# Nanobody side-chain swaps at a helix-and-loop site on calpastatin

The site on this target, calpastatin from Lachnospiraceae, poses a mixed chemical problem. Leucines, prolines and tyrosines lie among lysines, an arginine and aspartates, so a binder must cover nonpolar surface while accommodating charges of both signs. All structures and binding effects described here, however plausible, are computed predictions and not measurements.

Target sequence: MEADAMSGLQRFTDAQKMDFDTALAEIRNGRKESHWMWYIFPQLCGLGFSSMSEYYGIKDLKEAEDFLNDPYLGGNLRTISRALLELKTDDPHQVFGSPDDLKLLSCMTLFEAAEGRGGVFTKVIEKYYKGRRDQKTEKMLGRG

Starting nanobody: EVQLVESGGGLVQAGGSLRLSCVASGIDDDLYYMAWYRQPPGNERDWVATILDDLTYYADSVKGRFTVSRDNAKNTLYLQMNSLEPEDTATYYCWDYYNNIWGQGTLVTVSS

Here is the predicted structure of the unmutated complex.
């Protein structure tokens, strides 16, 4: 009930306070090993398959922009995205497994749309996905 | 509704080749994000290969031997398996990421 009433960015802040340091350490070590994908690399609503995906779904481009403008959430997303650029591998399945390797692309596509091209999210897309964006995310945002 | 149907499995001697097909029906979108998995007898389902738009990724155990491809005009995902080894014996499944739909599987048996 109260968690539903806090459907704004606080749901991400609460979850990341518990898990962000663990997520960052796992990424720097080259492999996701615990369950934090939904709130560390969120995707648009409508792409997920579970209540967690629904709860942590980003509603629209405006919420993605607000996420990036939040010093904590935006800072964390940029920090962990830079960590992905520093890994030797360019294989997203090696780092995330399935299906989180595809969730990463959805997340990077969304936040690239929110921020504009040329930043860290673009570089992750180029490194791990050779410049291919998530077509379903683009359609849902009205770009495809 | 959305369905995936695999075919092309069978018995083959080591060193042989097979091509698996996964035909999709009821899909409104093209087959952009699809994967092949396999389940060896008595074991968990293992990832084999992913096709993401025109990009392909492979498990280390199949790299250089297996090729995944897609024909959107036929709504079909393929897995070409060459230089088969007994360790490749498994039920092979295709999976559609966006619809979270699995096929029924097709059995591949590789004899020594």

Residues are numbered sequentially along each chain, not by an antibody scheme. Every swap is made in the binder, and each variant is built on and compared with the incumbent, the best design so far.

## Y98I and N100D

In CDR3, Y98 contacts target L47 and K136 and hydrogen-bonds to D134, while N100 rests against target F49. If both swaps are engineered in, the target is predicted to find the binder a far looser partner. No reliable pose emerges. Losing the tyrosine's hydrogen bond or placing a charge beside F49 could each be responsible.

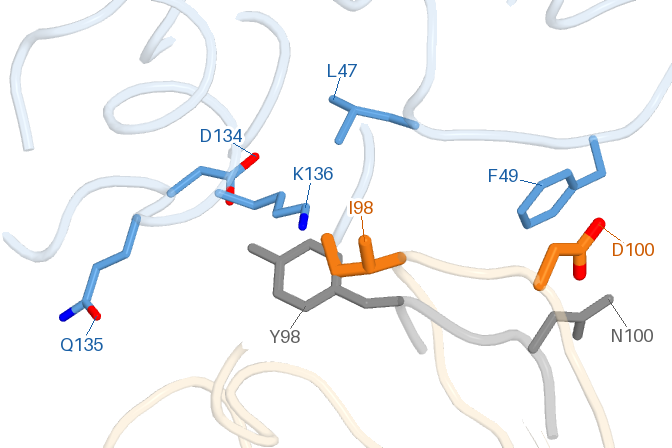
Y98I and N100D near target L47, F49, D134 and K136, with old side chains gray, new ones orange and target residues blue. Only one of the repeated predictions is pictured each time, with dashes for its possible hydrogen bonds; the description keeps to bonds found in a majority of the models.

## L52T, D53E and Y98A

In CDR2, L52 lies against target L102, L105 and Y129, and D53 grazes target R132 and Q135. Y98 has the contacts described above. The predicted annotation for this set is strongly affinity-reducing. The variant cannot be placed with confidence, perhaps because threonine and alanine both withdraw nonpolar surface.

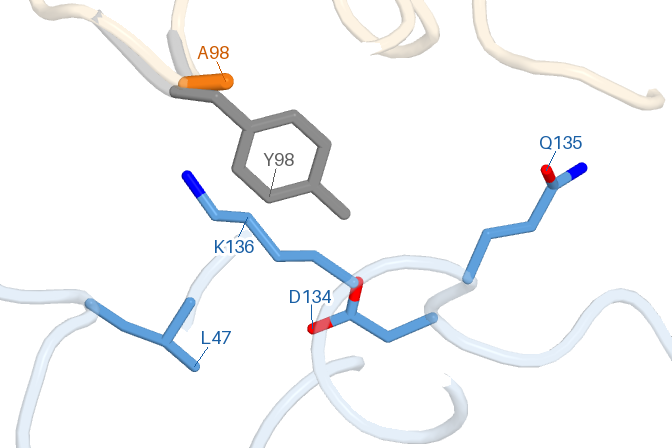
Y98A near target L47, D134, Q135 and K136, with the variant laid onto the earlier pose.

## Y33I and T50Y

Y33 in CDR1 contacts target D134 and hydrogen-bonds to the backbone of R133 and Q135, whereas T50 in CDR2 has no steady partner. With both swaps in place, modelled binding is far stronger, and the variant becomes the incumbent.

I33 and Y50 both meet target L102, and Y50 also hydrogen-bonds to target D101. Binder Y32 picks up the R133 backbone bond and D53 gains a salt bridge to target R132, although W95 and Y97 leave target P99 and L52 leaves L102. The gain may come from covering the leucine with new side chains while neighbors take over the polar bonds.

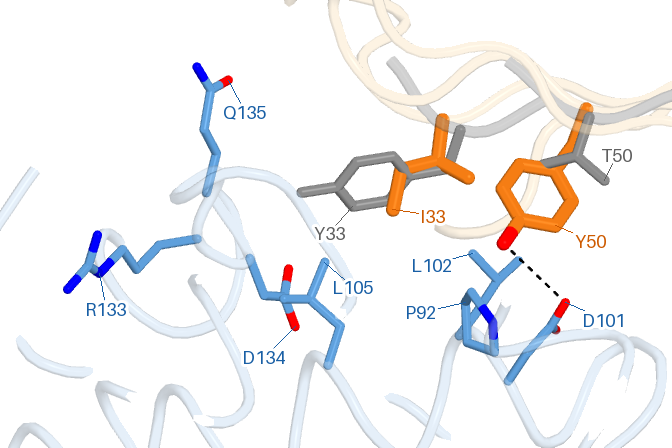
Y33I and T50Y with target D101, L102, R133, D134 and Q135.

## Y57A and Y97H

Y57 in CDR2 leans on target P92 and hydrogen-bonds to the Y128 backbone, while Y97 in CDR3 contacts target L102. What this pair produces in the prediction is much weaker binding. H97 still reaches L102, but A57 has no lasting contact, and the hydrogen bonds from binder Y32 and Y50 disappear. Removal of the Y57 ring and hydroxyl is the more evident suspect, though it is not isolated.

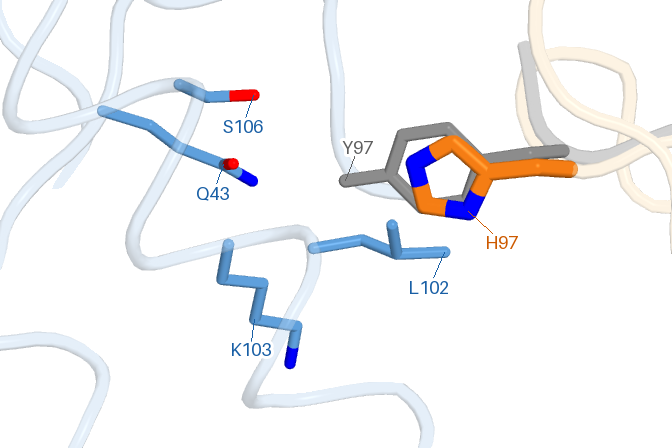
Y97H with target Q43, L102, K103 and S106.

## Y50S and N100F

Y50 engages target D101 and L102, and N100 touches target F49. The predicted binding outlook for the pair is negative. F100 keeps the F49 contact, but S50 falls short of the target. Binder W95 and Y97 gain contacts while Y32 and D53 lose some, so the cost may reflect a shifted fit as well as the missing ring.

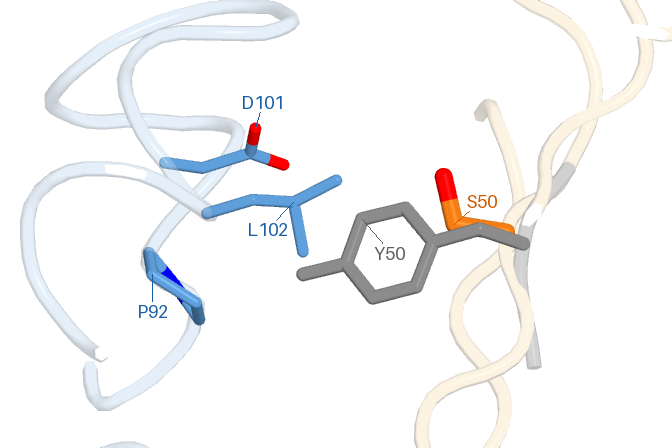
Y50S with target P92, D101 and L102.

## L52F and L55F

L52 now contacts target L105, Y129 and R132, and its CDR2 neighbor L55 lies along target Y129, K130 and R132. Given both phenylalanines, the target is expected to find the binder a much looser partner. No dependable pose results, suggesting that the two rings are too bulky for this surface.

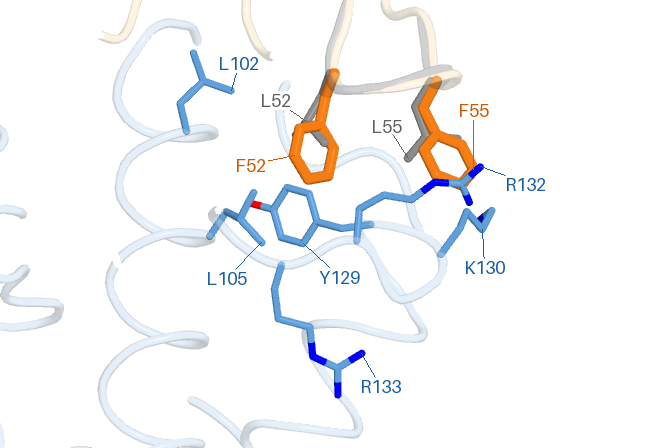
L52F and L55F near target L102, L105, Y129, K130 and R132, with the variant laid onto the earlier pose.

## Y32L and L55I

Y32 in CDR1 hydrogen-bonds to the target R133 backbone and touches Q135, while L55 spans target Y129, K130 and R132. The computed annotation is affinity-reducing. L32 loses steady contact, I55 keeps K130 and R132 but not Y129, and binder Y98 loses a bond to the target K136 backbone. Leucine's inability to replace the tyrosine's hydrogen bond is a plausible cause.

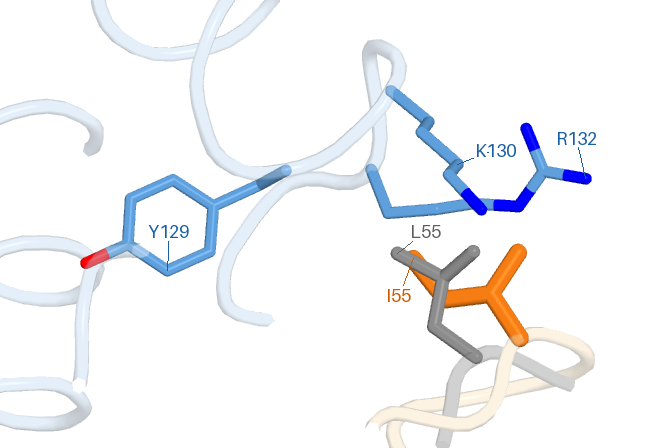
L55I with target Y129, K130 and R132.

## L52I and L55V

The same CDR2 leucines are involved, L52 at target L105, Y129 and R132, and L55 at target Y129, K130 and R132. With these swaps in place, predicted binding is stronger, and both are carried forward.

I52 trades R132 for target L102 while keeping L105 and Y129, and binder W95 also reaches L102. V55 retains K130 and R132. Compact, beta-branched side chains may seat the loop better on the nonpolar patch. Since V55 also gives up Y129, that loss is unlikely to explain the preceding variant alone.

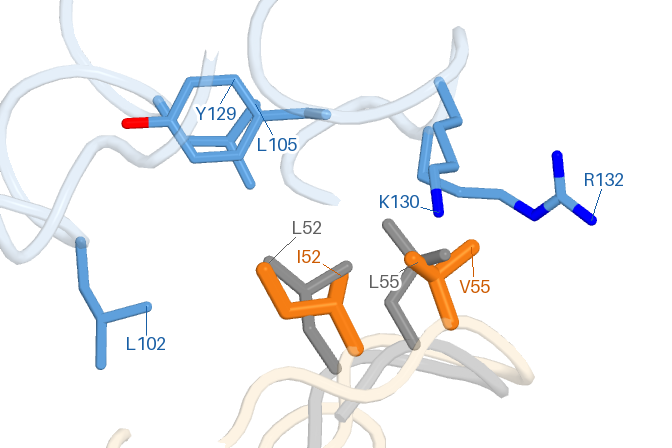
L52I and L55V with target L102, L105, Y129, K130 and R132.

## I52R and D53Q

I52 sits against target L102, L105 and Y129, and D53 forms a salt bridge with target R132. The pair produces far weaker binding in the model, with no trustworthy pose. It probably fails by putting a positive charge on nonpolar surface near R132 while removing an acid that pairs with that arginine.

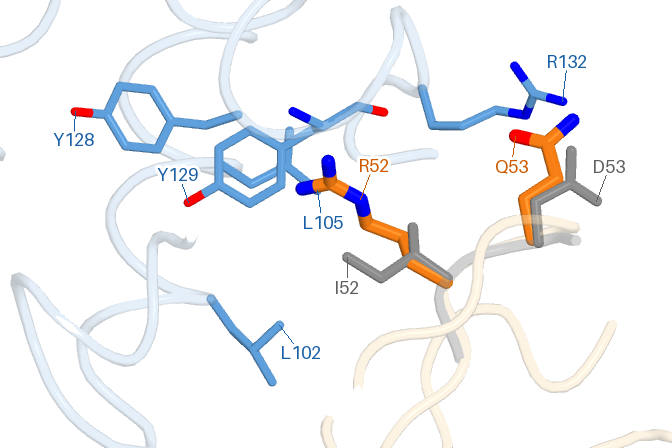
I52R and D53Q near target L102, L105, Y129 and R132, with the variant laid onto the earlier pose.

## Y50W and N99R

Y50 contacts target D101 and L102, while N99 in CDR3 only brushes target F49. The computed binding outlook is negative. W50 keeps a hydrogen bond to D101 and extends to target P92 and Y129, and R99 remains marginal. The contacts do not explain the decline.

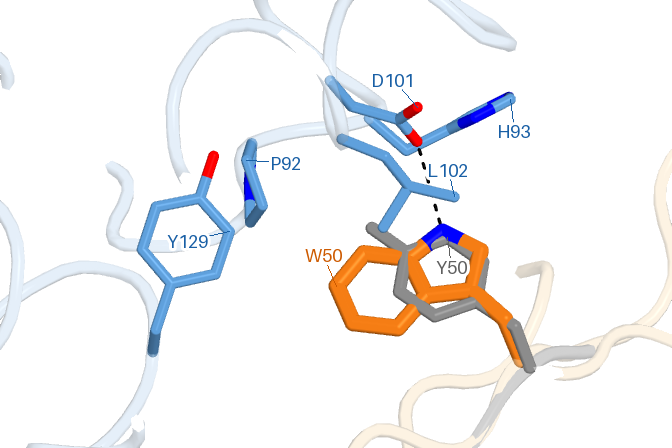
Y50W with target P92, H93, D101, L102 and Y129.

## D53L, D54H and Y57W

D53 and D54 both form salt bridges with target R132, and Y57 engages target P92 and the Y128 backbone. With these three swaps engineered in, the binder is predicted to be a far looser partner. Its placement is uncertain. Loss of both acids is a likely cause, though tryptophan also lacks the hydroxyl of Y57.

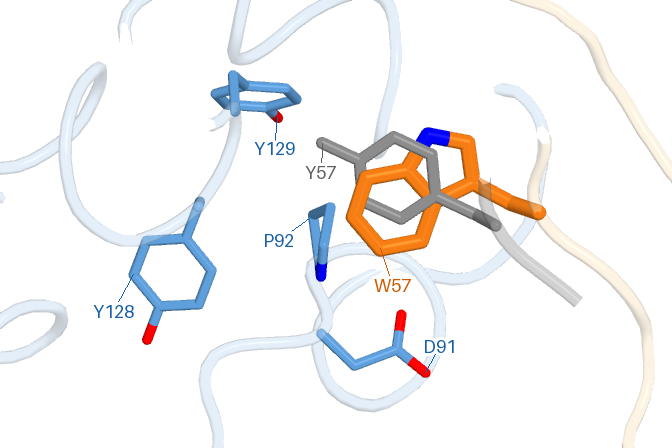
Y57W with target D91, P92, Y128 and Y129.

## Y50S and Y97D

Y50 and Y97 both contact target L102, and Y50 also bonds to target D101. The predicted annotation is strongly affinity-reducing, and no convincing pose forms. Y50S was less damaging alongside N100F in an earlier incumbent, which hints that a carboxylate at 97 is a poor neighbor for L102.

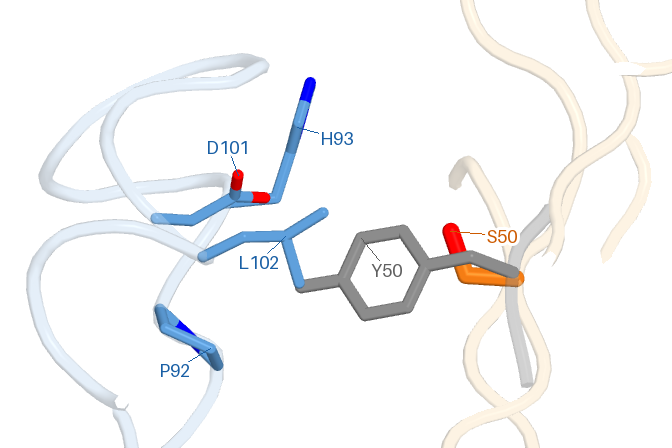
Y50S near target P92, H93, D101 and L102, with the variant laid onto the earlier pose.

## D29E, Y50T and Y98D

D29 in CDR1 has no steady partner, and Y50 engages target D101 and L102. Y98 hydrogen-bonds to target D134 and the backbone of Q135 and K136. With all three swaps in place, modelled binding is stronger, and the variant becomes the incumbent.

E29 forms a salt bridge with target K139, plausibly through its extra methylene of reach. T50, the starting residue, only skims L102, while binder I52 and W95 regain target R132 and P99, respectively. D98 keeps contact and a backbone hydrogen bond with K136 but sits near the like charge of D134. The new salt bridge may offset these compromises, so not every swap need be beneficial. Tyrosine is evidently dispensable at both 50 and 98 in this setting.

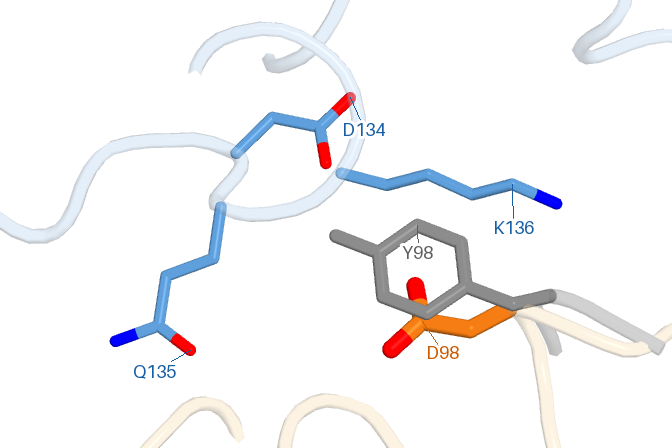
Y98D with target D134, Q135 and K136.

## Y58K and Y97I

Y58 in CDR2 makes no lasting target contact, whereas Y97 touches target L102 and now hydrogen-bonds to S106. What the pair produces is much weaker predicted binding, without a credible pose. Isoleucine cannot make the S106 bond, though the lysine could also disturb the binder indirectly.

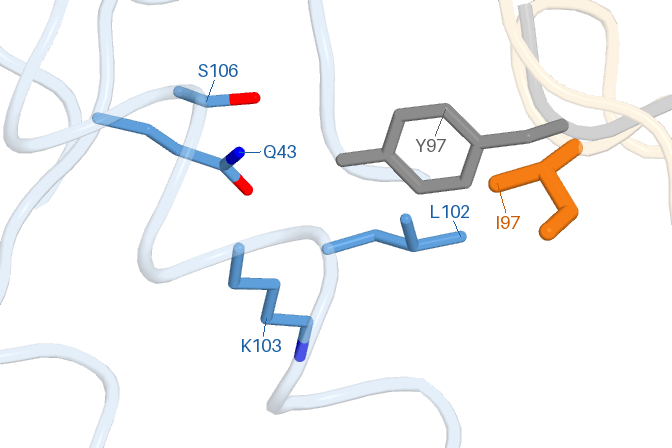
Y97I near target Q43, L102, K103 and S106, with the variant laid onto the earlier pose.

## E29N and I52L

E29 pairs with target K139, and I52 contacts target L102, L105, Y129 and R132. The predicted binding outlook is strongly negative, with no settled pose. Asparagine forfeits the salt bridge, but earlier incumbents managed without it and with leucine at 52. The severity may therefore depend on the swaps accumulated since.

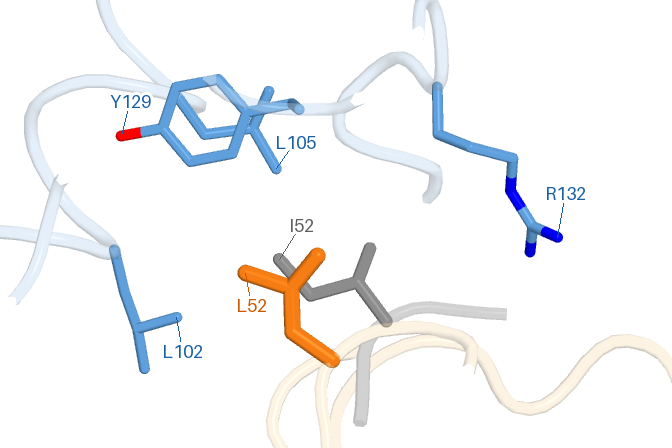
I52L with target L102, L105, Y129 and R132.

## The final design and what the target favors

The best design overall is the incumbent produced by D29E, Y50T and Y98D. It differs from the start by D29E, Y33I, L52I, L55V and Y98D, has a confidently modelled interface, and is predicted to bind far more strongly.

Final sequence: EVQLVESGGGLVQAGGSLRLSCVASGIDEDLYIMAWYRQPPGNERDWVATIIDDVTYYADSVKGRFTVSRDNAKNTLYLQMNSLEPEDTATYYCWDYDNNIWGQGTLVTVSS

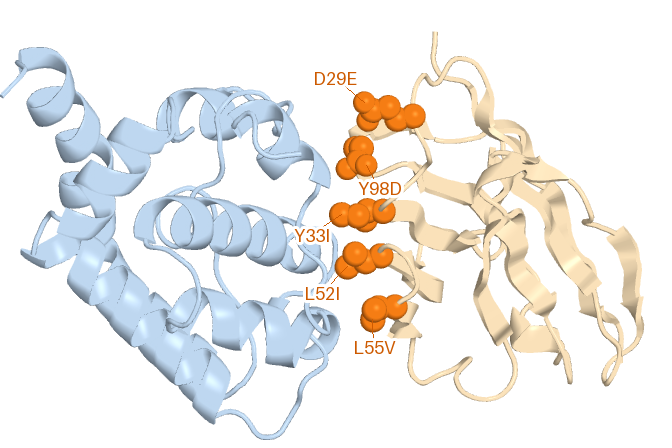
The final complex, with the target pale blue, the binder pale orange and side chains that differ from the start as orange spheres.

Because the swaps come in groups, preferences at single positions are inferences. The predictions favor a nonpolar center, with binder I33, I52, W95 and Y97 around target L102, I52 extending to L105 and Y129, and a compact V55 beside K130 and R132. Around it they favor acids, with D53 and D54 facing target R132 and E29 reaching K139.

Binder tyrosines at 32, 57 and 97 supply hydrogen bonds to the target R133 backbone, Y128 backbone and S106, respectively. Framework Y37 and W47 add contacts with target S98 and H93, though neither is varied. Positions 50 and 98 appear to depend on context.

The predictions disfavor aromatic bulk at 52 and 55, polar or charged side chains at 52, removal of the acids facing R132 and K139, and replacement of those three tyrosines.